Q: The target is a carrier domain-containing protein from Myxococcota, possibly a single domain of it, and the binder is a 94-residue minibinder.

The target sequence: MDATSVNQALKGFITEKLLHGDGADLTDHTPLLEWEIVDSLAMVSLLTFVQKTFGVTIPDAEVSPRNFQSIEALQNLIVNVAQDRPEAADGDTNKGA

The starting design: SRRLAAYAGRRLTKEERIARLERYDAEAEQMIREIEASPNPDPEFLAEVREARAKIQQRLRKVQRAPGDPPFDSENFAILKQFGRVVQRYRYLQ

Predicted starting complex, target first:
């Protein structure tokens, strides 16, 4: 999973679902929270999109203003969560069985 | 369209923010009515929805009374996150 493909997917989702196709002026630094592009209902949809698209579940503690303020911040969060996946946790079935 | 693109690239007006909070209040009110009318209302979830609504109403009053347009802050984000969780749970229970 690379940052460029995450960036493009986020821009696509935000443009289509949150901005109704009118995302020509959307940038990596557009203030998603301050301009209320991401509101309560959009947050639910966005987290679902991230789960379905990248297989990433963002921990509740990481759902924060710092991480959701911009596409760049959200992109970096997604990449970091995906990389921080515990190797033993996902593949850890009972070895002694 | 061009109207949506212009707003997408711009901060919501104070009036638009008030209207959005009023919509959230109405959604919370509707959820409360439907939970209360259900055959076995969950009092713990009902209390959670009422708490989220109270915070929306408090924020609405703050925005309405402010001399300008108050900035986004961590309290604002906490309300956004809490209401989102309440809506998600409500939709799951339907």
């Amino acid at each position: 999973m690379d940052a460029t493909s995450v960036n493009q997917a986020l821009k696509g989702f935000i443009t289509e679902k949150l901005l109704h196709g009118d995302g020509a002026d959307l940038t990596d630094h557009t203030p998603l929270l301050e301009w209320e592009i991401v509101d309560s209902l959009a947050m639910v949809s966005l987290l679902t999109f991230v789960q379905k698209t990248f297989g990433v579940t963002i921990p509740d503690a990481e759902v924060s203003p710092r991480n959701f303020q911009s596409i760049e911040a959200l992109q970096n969060l997604i990449v970091n969560v995906a990389q921080d996946r515990p190797e033993a946790a996902d593949g850890d079935t009972n070895k002694g069985a | 369209s061009r109207r949506l693109a212009a707003y997408a690239g711009r901060r919501l007006t104070k009036e638009e923010r008030i209207a959005r909070l009023e919509r959230y209040d109405a959604e919370a009110e509707q959820m409360i009515r439907e939970i209360e009318a259900s055959p076995n209302p969950d009092p713990e979830f009902l209390a959670e929805v009422r708490e989220a609504r109270a915070k929306i109403q408090q924020r609405l009053r703050k925005v309405q009374r402010a001399p300008g347009d108050p900035p986004f802050d961590s309290e604002n984000f906490a309300i956004l996150k809490q209401f989102g969780r309440v809506v998600q749970r409500y939709r799951y229970l339907q």

How does this design sit on the target?

A: Mainly through its helix 4, where Phe77, Leu80 and Lys81 cover a surface that includes target Leu33, Ser40, Met43, Asp60 and Val63. From helix 2, Arg17, Arg20 and Tyr24 meet the acidic target loop carrying Glu36 and Asp39, while helix 1 lies against target Leu19 and Asp22. Every structure here, like every gain, loss or neutral effect, is computed rather than measured.

Q: What happens when the binder takes the mutations Arg10 to Leu, Ile79 to Val and Gln88 to Glu?

A: The predicted effect is strongly negative. Originally Gln88 rests on target Val44, while Arg10 and Ile79 only graze target Trp35 and Ser40. The variant cannot be placed reliably on the target, and no single mutation can be blamed.

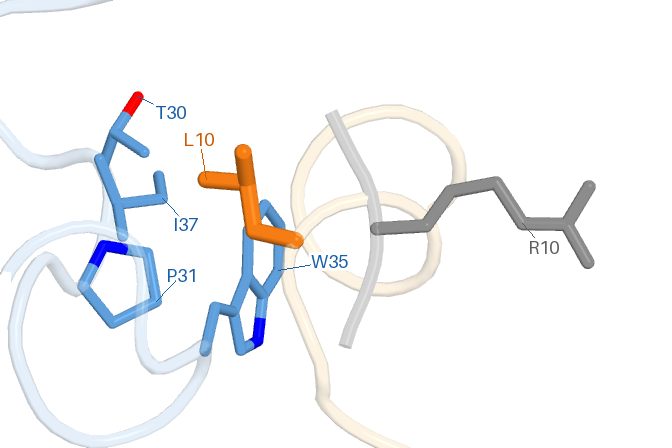
Arg10 to Leu, overlaid on the earlier pose near target Trp35 and Ile37, with the old side chain gray, the new one orange and target residues blue. The close-ups each come from a single predicted structure, whose polar contacts are dashed; the text counts only contacts that most of the models share.

Q: And Leu12 to Arg and Phe72 to Leu, both in loops, with Lys81 to Glu?

A: That scores far below the starting design, with no dependable binding geometry. Leu12 and Phe72 normally lean on target Glu36, Leu33 and Glu34, and Lys81 forms a salt bridge with target Asp60. Glutamate could repel that aspartate, though the loop mutations may also contribute.

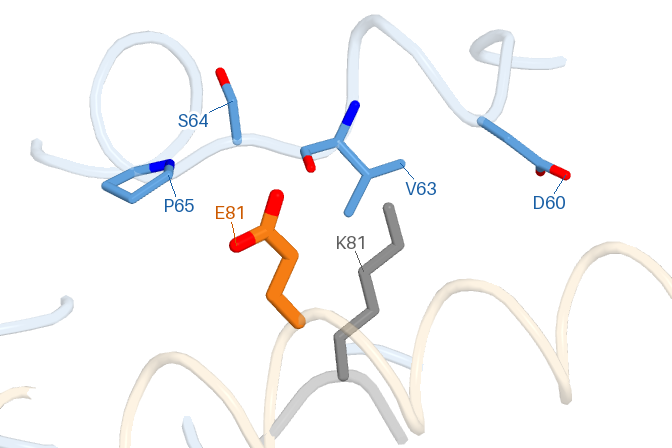
Lys81 to Glu, with target Asp60, Val63, Ser64 and Pro65.

Q: What about Glu27 to Asp, Phe77 to Asn and Lys81 to Arg?

A: Computed binding goes down sharply, and the variant's placement is uncertain. Two of the mutations conserve charge, so suspicion falls on Phe77, whose ring lies against target Leu33, Met43, Val63, Ser64 and Pro65. A small polar amide is probably poor cover for that mostly hydrophobic patch.

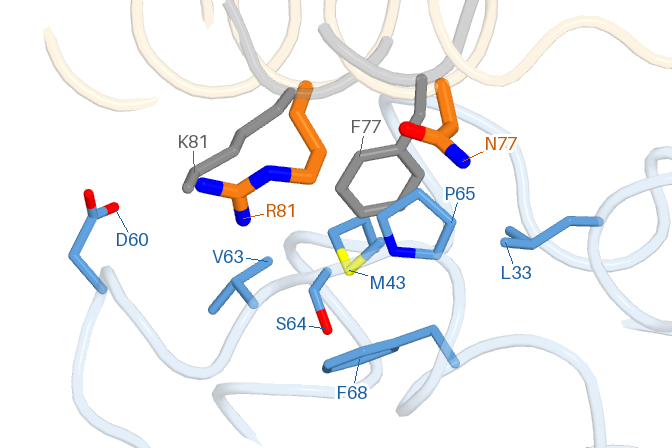
Lys81 to Arg and Phe77 to Asn, overlaid on the earlier pose near target Leu33, Asp60 and Pro65.

Q: How do Gly84 to Ala, Val87 to Ile and Arg91 to Leu fare, all in helix 4?

A: Together they are predicted to improve binding, and this variant becomes the baseline for what follows. Ala84 sets a methyl group against target Ser40 and Met43, where glycine offers little. Ile87 keeps valine's contact with target Leu41 and adds Ser40 and Val44, while Leu91 makes no lasting contact. A snugger fit is a plausible explanation, but the credit belongs to the set.

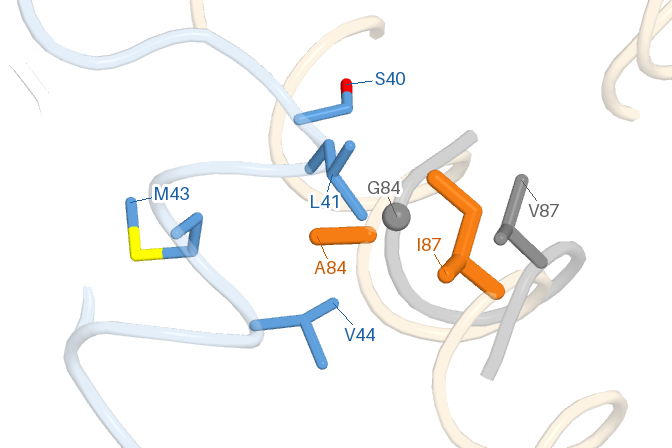
Val87 to Ile and Gly84 to Ala, with target Ser40, Leu41, Met43 and Val44.

Q: What does Leu80 to Thr do alone?

A: It is predicted to be tolerated, and the baseline stays. Threonine no longer reaches target Met43, but it still touches Asp39 and keeps the hydrogen bond to Ser40. That bond comes from the binder's backbone, which may explain why the side chain can change.

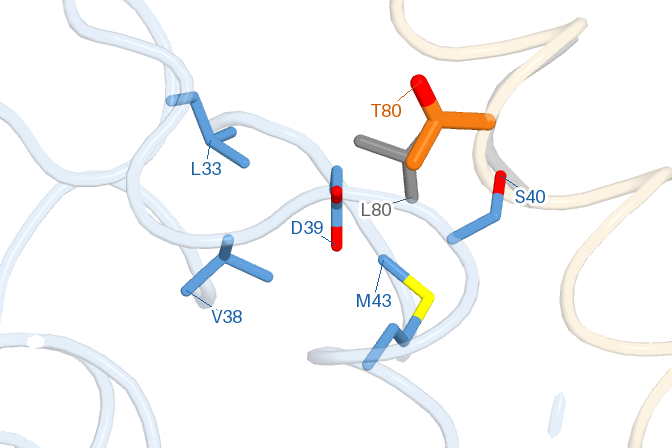
Leu80 to Thr, with target Asp39, Ser40 and Met43.

Q: And Arg10 to Met, Phe77 to Arg and Lys81 to Asn?

A: These are predicted to be very damaging, and no trustworthy complex emerges. Arginine would bring a charge to the hydrophobic patch under Phe77, and asparagine cannot reproduce the salt bridge to target Asp60. Either might matter, and the mutation at the peripheral Arg10 cannot be excluded.

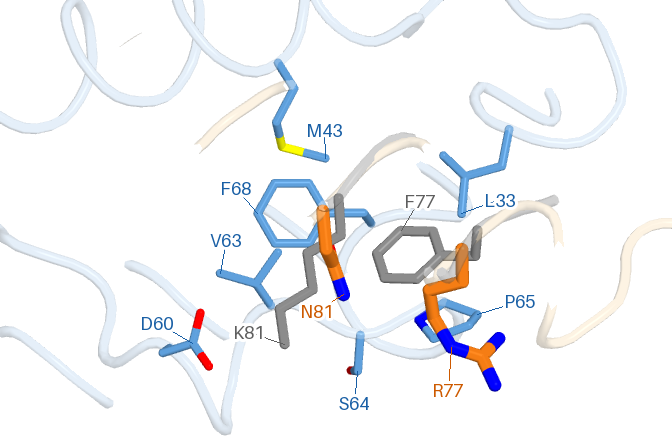
Phe77 to Arg and Lys81 to Asn, overlaid on the earlier pose near target Leu33, Asp60 and Val63.

Q: How about Leu80 to Val?

A: It scores about level with the baseline and is not kept. Like threonine, valine retains target Asp39 and the backbone bond to Ser40 while giving up Met43. Binder Arg20 also eases off target Glu36. Leucine's extra reach seems dispensable.

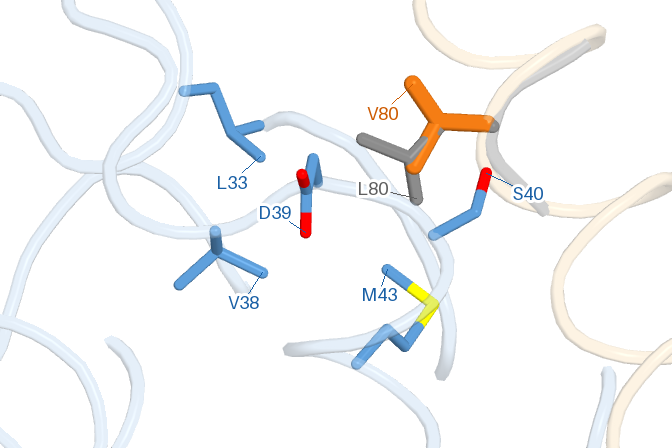
Leu80 to Val, with target Asp39, Ser40 and Met43.

Q: What follows from Arg11 to Gly, in a loop, with Phe83 to His in helix 4?

A: The predicted effect is positive, making this the new baseline. Gly11 largely gives up arginine's contact with target Trp35, while His83 sits on target Ser40 as phenylalanine does. The binder shifts, bringing its Arg3 onto target Asp22 and its Leu4 onto Asp25 and Leu26, although its Arg20 loses the salt bridge to target Asp39. The new seating may explain the gain, which cannot be assigned to either mutation alone.

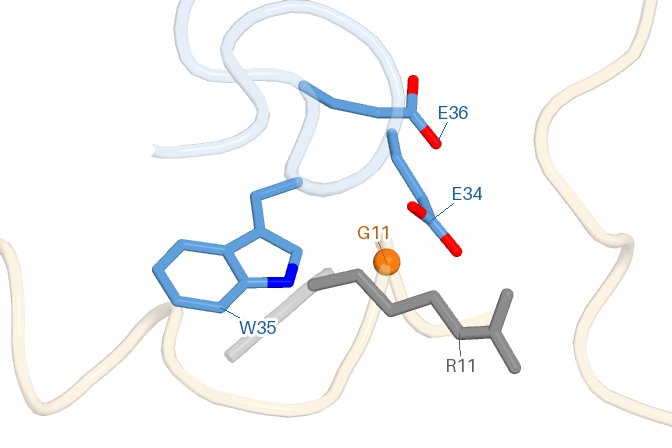
Arg11 to Gly, with target Glu34, Trp35 and Glu36.

Q: And Ser1 to Leu, Leu12 to Asp and Ala84 to Leu?

A: The variant scores far below the baseline and has no reliable docked position. Each mutation is suspect. Ser1 hydrogen-bonds to target Asp22 and Asp25, aspartate at 12 would sit beside the like-charged target Glu36, and leucine may be too bulky where Ala84 meets target Ser40 and Met43.

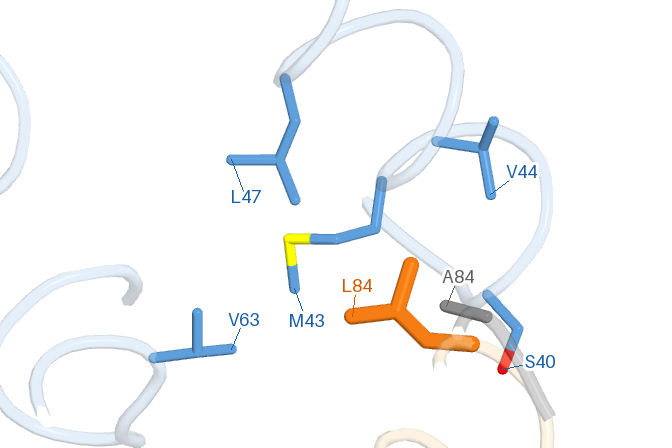
Ala84 to Leu, with target Ser40, Met43, Val44 and Leu47.

Q: What about Ile79 to Ser by itself, in helix 4?

A: It is predicted to impair binding severely. Ile79 only brushes target Ser40 and serine makes no steady contact, so direct contacts explain little. However, the binder moves, and its Arg3 and Leu4 lose their recently gained contacts. Isoleucine may support the binder's own fold and thereby position the interface.

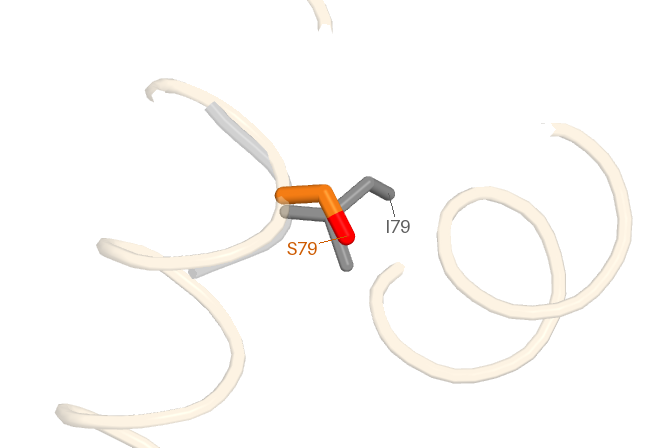
Ile79 to Ser, with no target residue near enough to be drawn.

Q: How does Tyr24 to His fare, in helix 2?

A: Computed binding goes down steeply. Tyrosine lies against target Asp39 and Ser40 and hydrogen-bonds to the serine's backbone and side chain. The shorter histidine bonds only to Asp39. Binder His83 and Ile87 pick up contacts with target Ser40, but these apparently cannot replace the reach of the tyrosine hydroxyl.

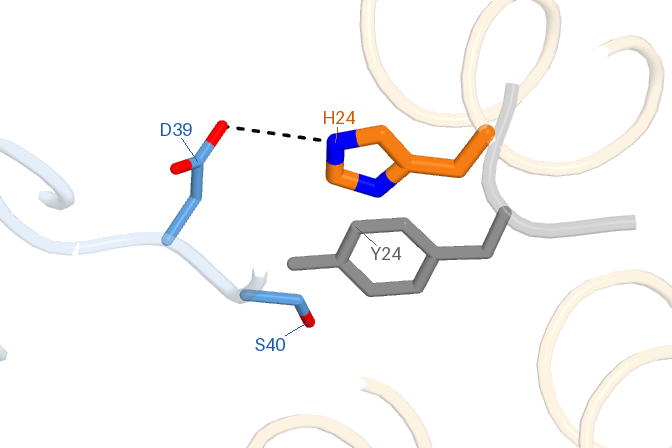
Tyr24 to His, with target Asp39 and Ser40.

Q: What if Gly11 to Arg comes with Phe77 to Tyr and Lys81 to Tyr?

A: The predicted effect is roughly neutral, so the baseline stands. Arg11 forms a salt bridge with target Glu34. Tyr77 keeps a ring on target Leu33 and Pro65 and hydrogen-bonds to the backbone of Val63 and Ser64. Tyr81 still touches target Val63 but lacks lysine's salt bridge and hydrogen bonds. Gains and losses may cancel.

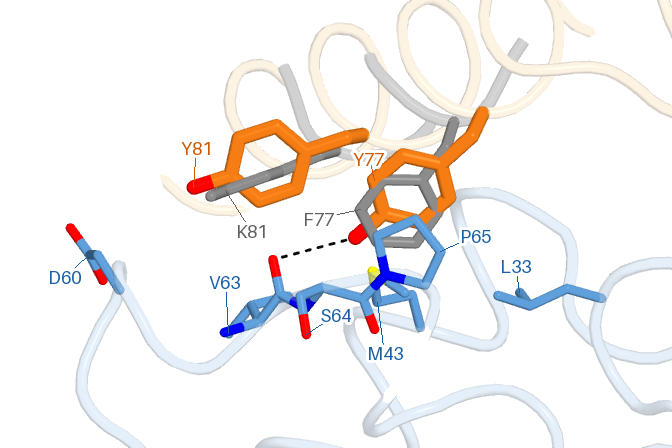
Phe77 to Tyr and Lys81 to Tyr, with target Leu33, Asp60, Val63 and Ser64.

Q: And Arg23 to His, Ile79 to Ala and Ala84 to Val?

A: That combination is predicted to be highly damaging. His23 loses arginine's salt bridge to target Asp39. Val84 adds contact with target Val44, yet binder Leu80 loses its backbone bond to target Ser40, perhaps through crowding. Shrinking Ile79 could also be responsible, given the serine result.

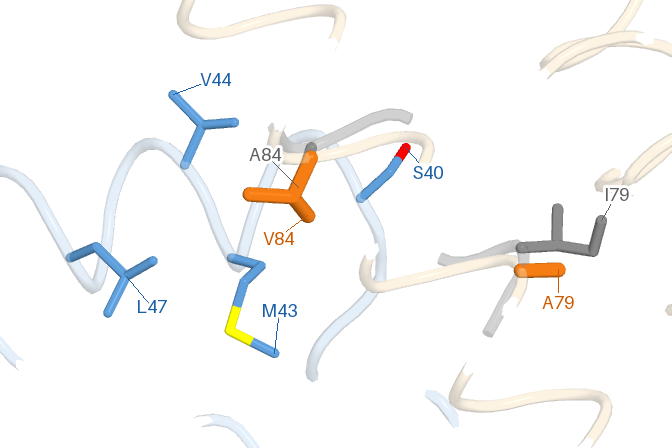
Ala84 to Val and Ile79 to Ala, with target Ser40, Met43 and Val44.

Q: What do Arg20 to Met and Arg23 to Trp do in helix 2?

A: They score below the baseline. The arginines pair with target Glu36 and Asp39 respectively, whereas Met20 merely rests on Glu36 and Trp23 finds no stable partner. Removing both positive charges beside an acidic loop may be the cost, though their separate shares are unknown.

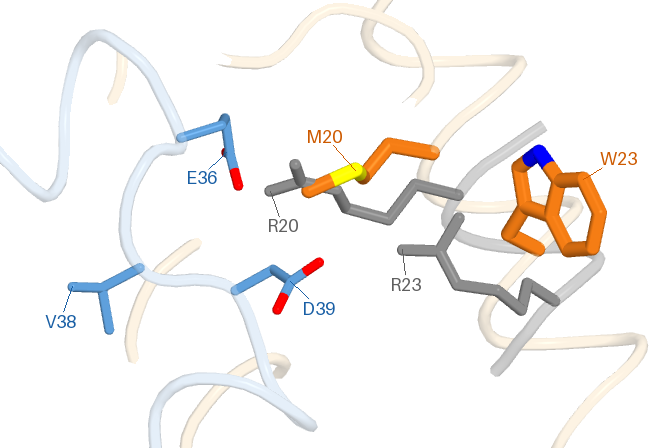
Arg20 to Met and Arg23 to Trp, with target Glu36, Val38 and Asp39.

Q: How about Ala8 to Lys, Phe77 to Ile and His83 to Leu?

A: The predicted effect is large and negative. Positions 8 and 83 keep their target partners, Trp35 and Ser40, but Ile77 loses target Val63, and binder Tyr24 loses its bond to the Ser40 backbone. Those losses may contribute, but this variant cannot separate the mutations.

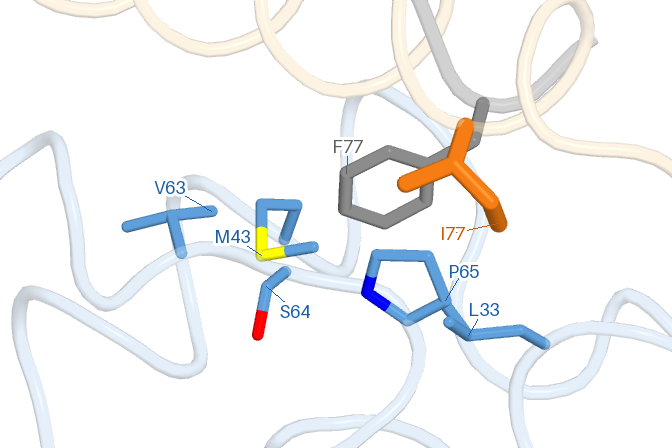
Phe77 to Ile within the triple variant, with target Leu33, Val63 and Pro65.

Q: Then what does Phe77 to Ile do alone?

A: It too scores far below the baseline. Isoleucine holds on to target Leu33 and Pro65 but misses Val63 and Ser64, and binder Lys81 loses its salt bridge to target Asp60. Hydrophobicity alone seems insufficient here, and the patch probably suits a broad, flat ring.

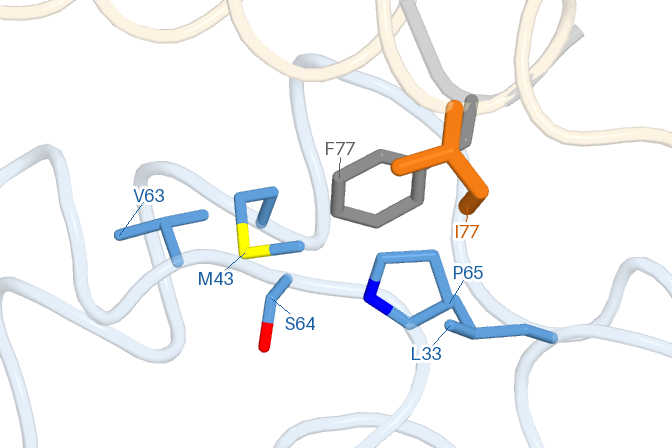
Phe77 to Ile alone, with target Leu33, Val63, Ser64 and Pro65.

Q: And Glu22 to Arg, in helix 2?

A: Computed binding is about unchanged, and the mutation is not carried forward. Neither side chain steadily touches the target, which is probably why reversing the charge matters so little.

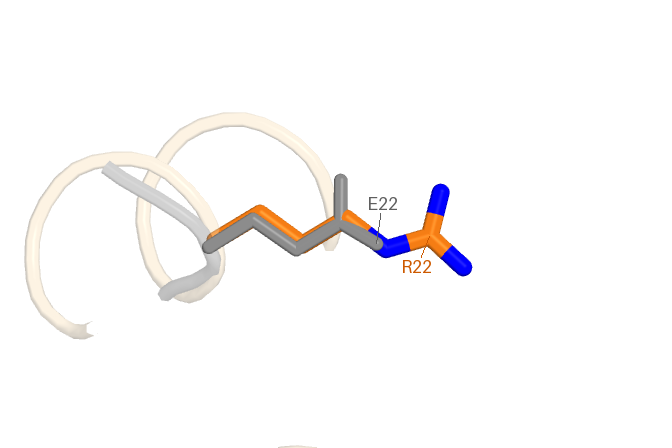
Glu22 to Arg, with no target residue within drawing range.

Q: What about Arg20 to Gly, in the same helix?

A: It is predicted to be advantageous and joins the baseline. Glycine gives up arginine's salt bridge and hydrogen bond to target Glu36 and its contact with Asp39. Meanwhile, binder Arg17 gains a salt bridge to target Glu34 and a hydrogen bond to its backbone, and binder Leu12 meets target Trp35. Removing the long side chain may let these neighbours settle. It also suggests that the earlier double mutation suffers from something other than the lost charge at 20.

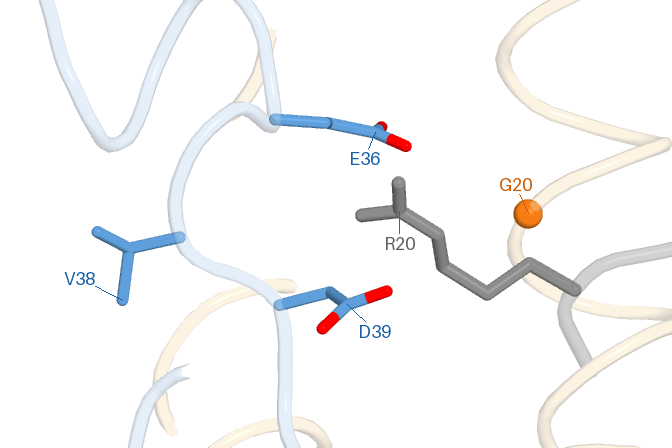
Arg20 to Gly, with target Glu36, Val38 and Asp39.

Q: Which design comes out best overall?

A: This baseline, which scores far above the start and has a confidently predicted interface. It carries Arg11 to Gly, Arg20 to Gly, Phe83 to His, Gly84 to Ala, Val87 to Ile and Arg91 to Leu.

Its sequence is: SRRLAAYAGRGLTKEERIAGLERYDAEAEQMIREIEASPNPDPEFLAEVREARAKIQQRLRKVQRAPGDPPFDSENFAILKQHARVIQRYLYLQ

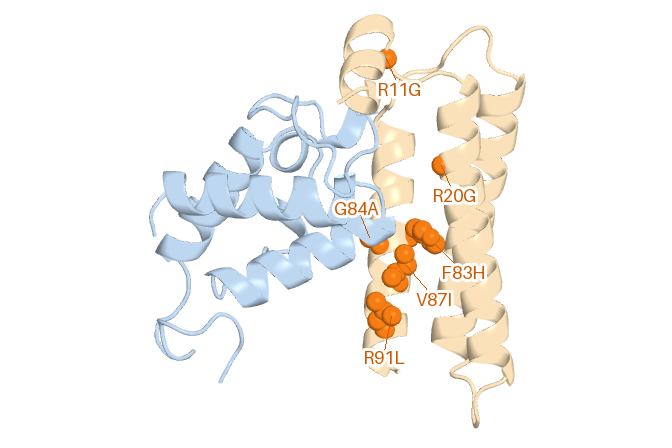
The whole final complex, with the target pale blue, the binder pale orange and side chains that differ from the start as orange spheres.

Q: So what does this target want from a binder?

A: The predictions most clearly favor an aromatic ring at binder position 77, over target Leu33 and Val63 to Pro65, and a tyrosine at 24 that reaches target Ser40. They also favor keeping Ile79, despite its slight contact. Around target Ser40 to Val44, a small Ala84 and a hydrophobic Ile87 look suitable, though that evidence comes from combined mutations. Position 80 bonds through its backbone and accepts leucine, valine or threonine. Lys81 complements target Asp60 but is replaceable in at least one combination.

Along target Glu34 to Glu36, the favored arrangement uses binder Leu12, Arg17 and Phe72, with glycine at 20, while helix 1 covers target Trp35 and Leu26. The predictions argue against a nonaromatic residue at 77, histidine at 24 and smaller side chains at 79. More tentatively, they discourage anything larger than alanine at 84, and acidic residues at 12 or 81, which face the target's own acids.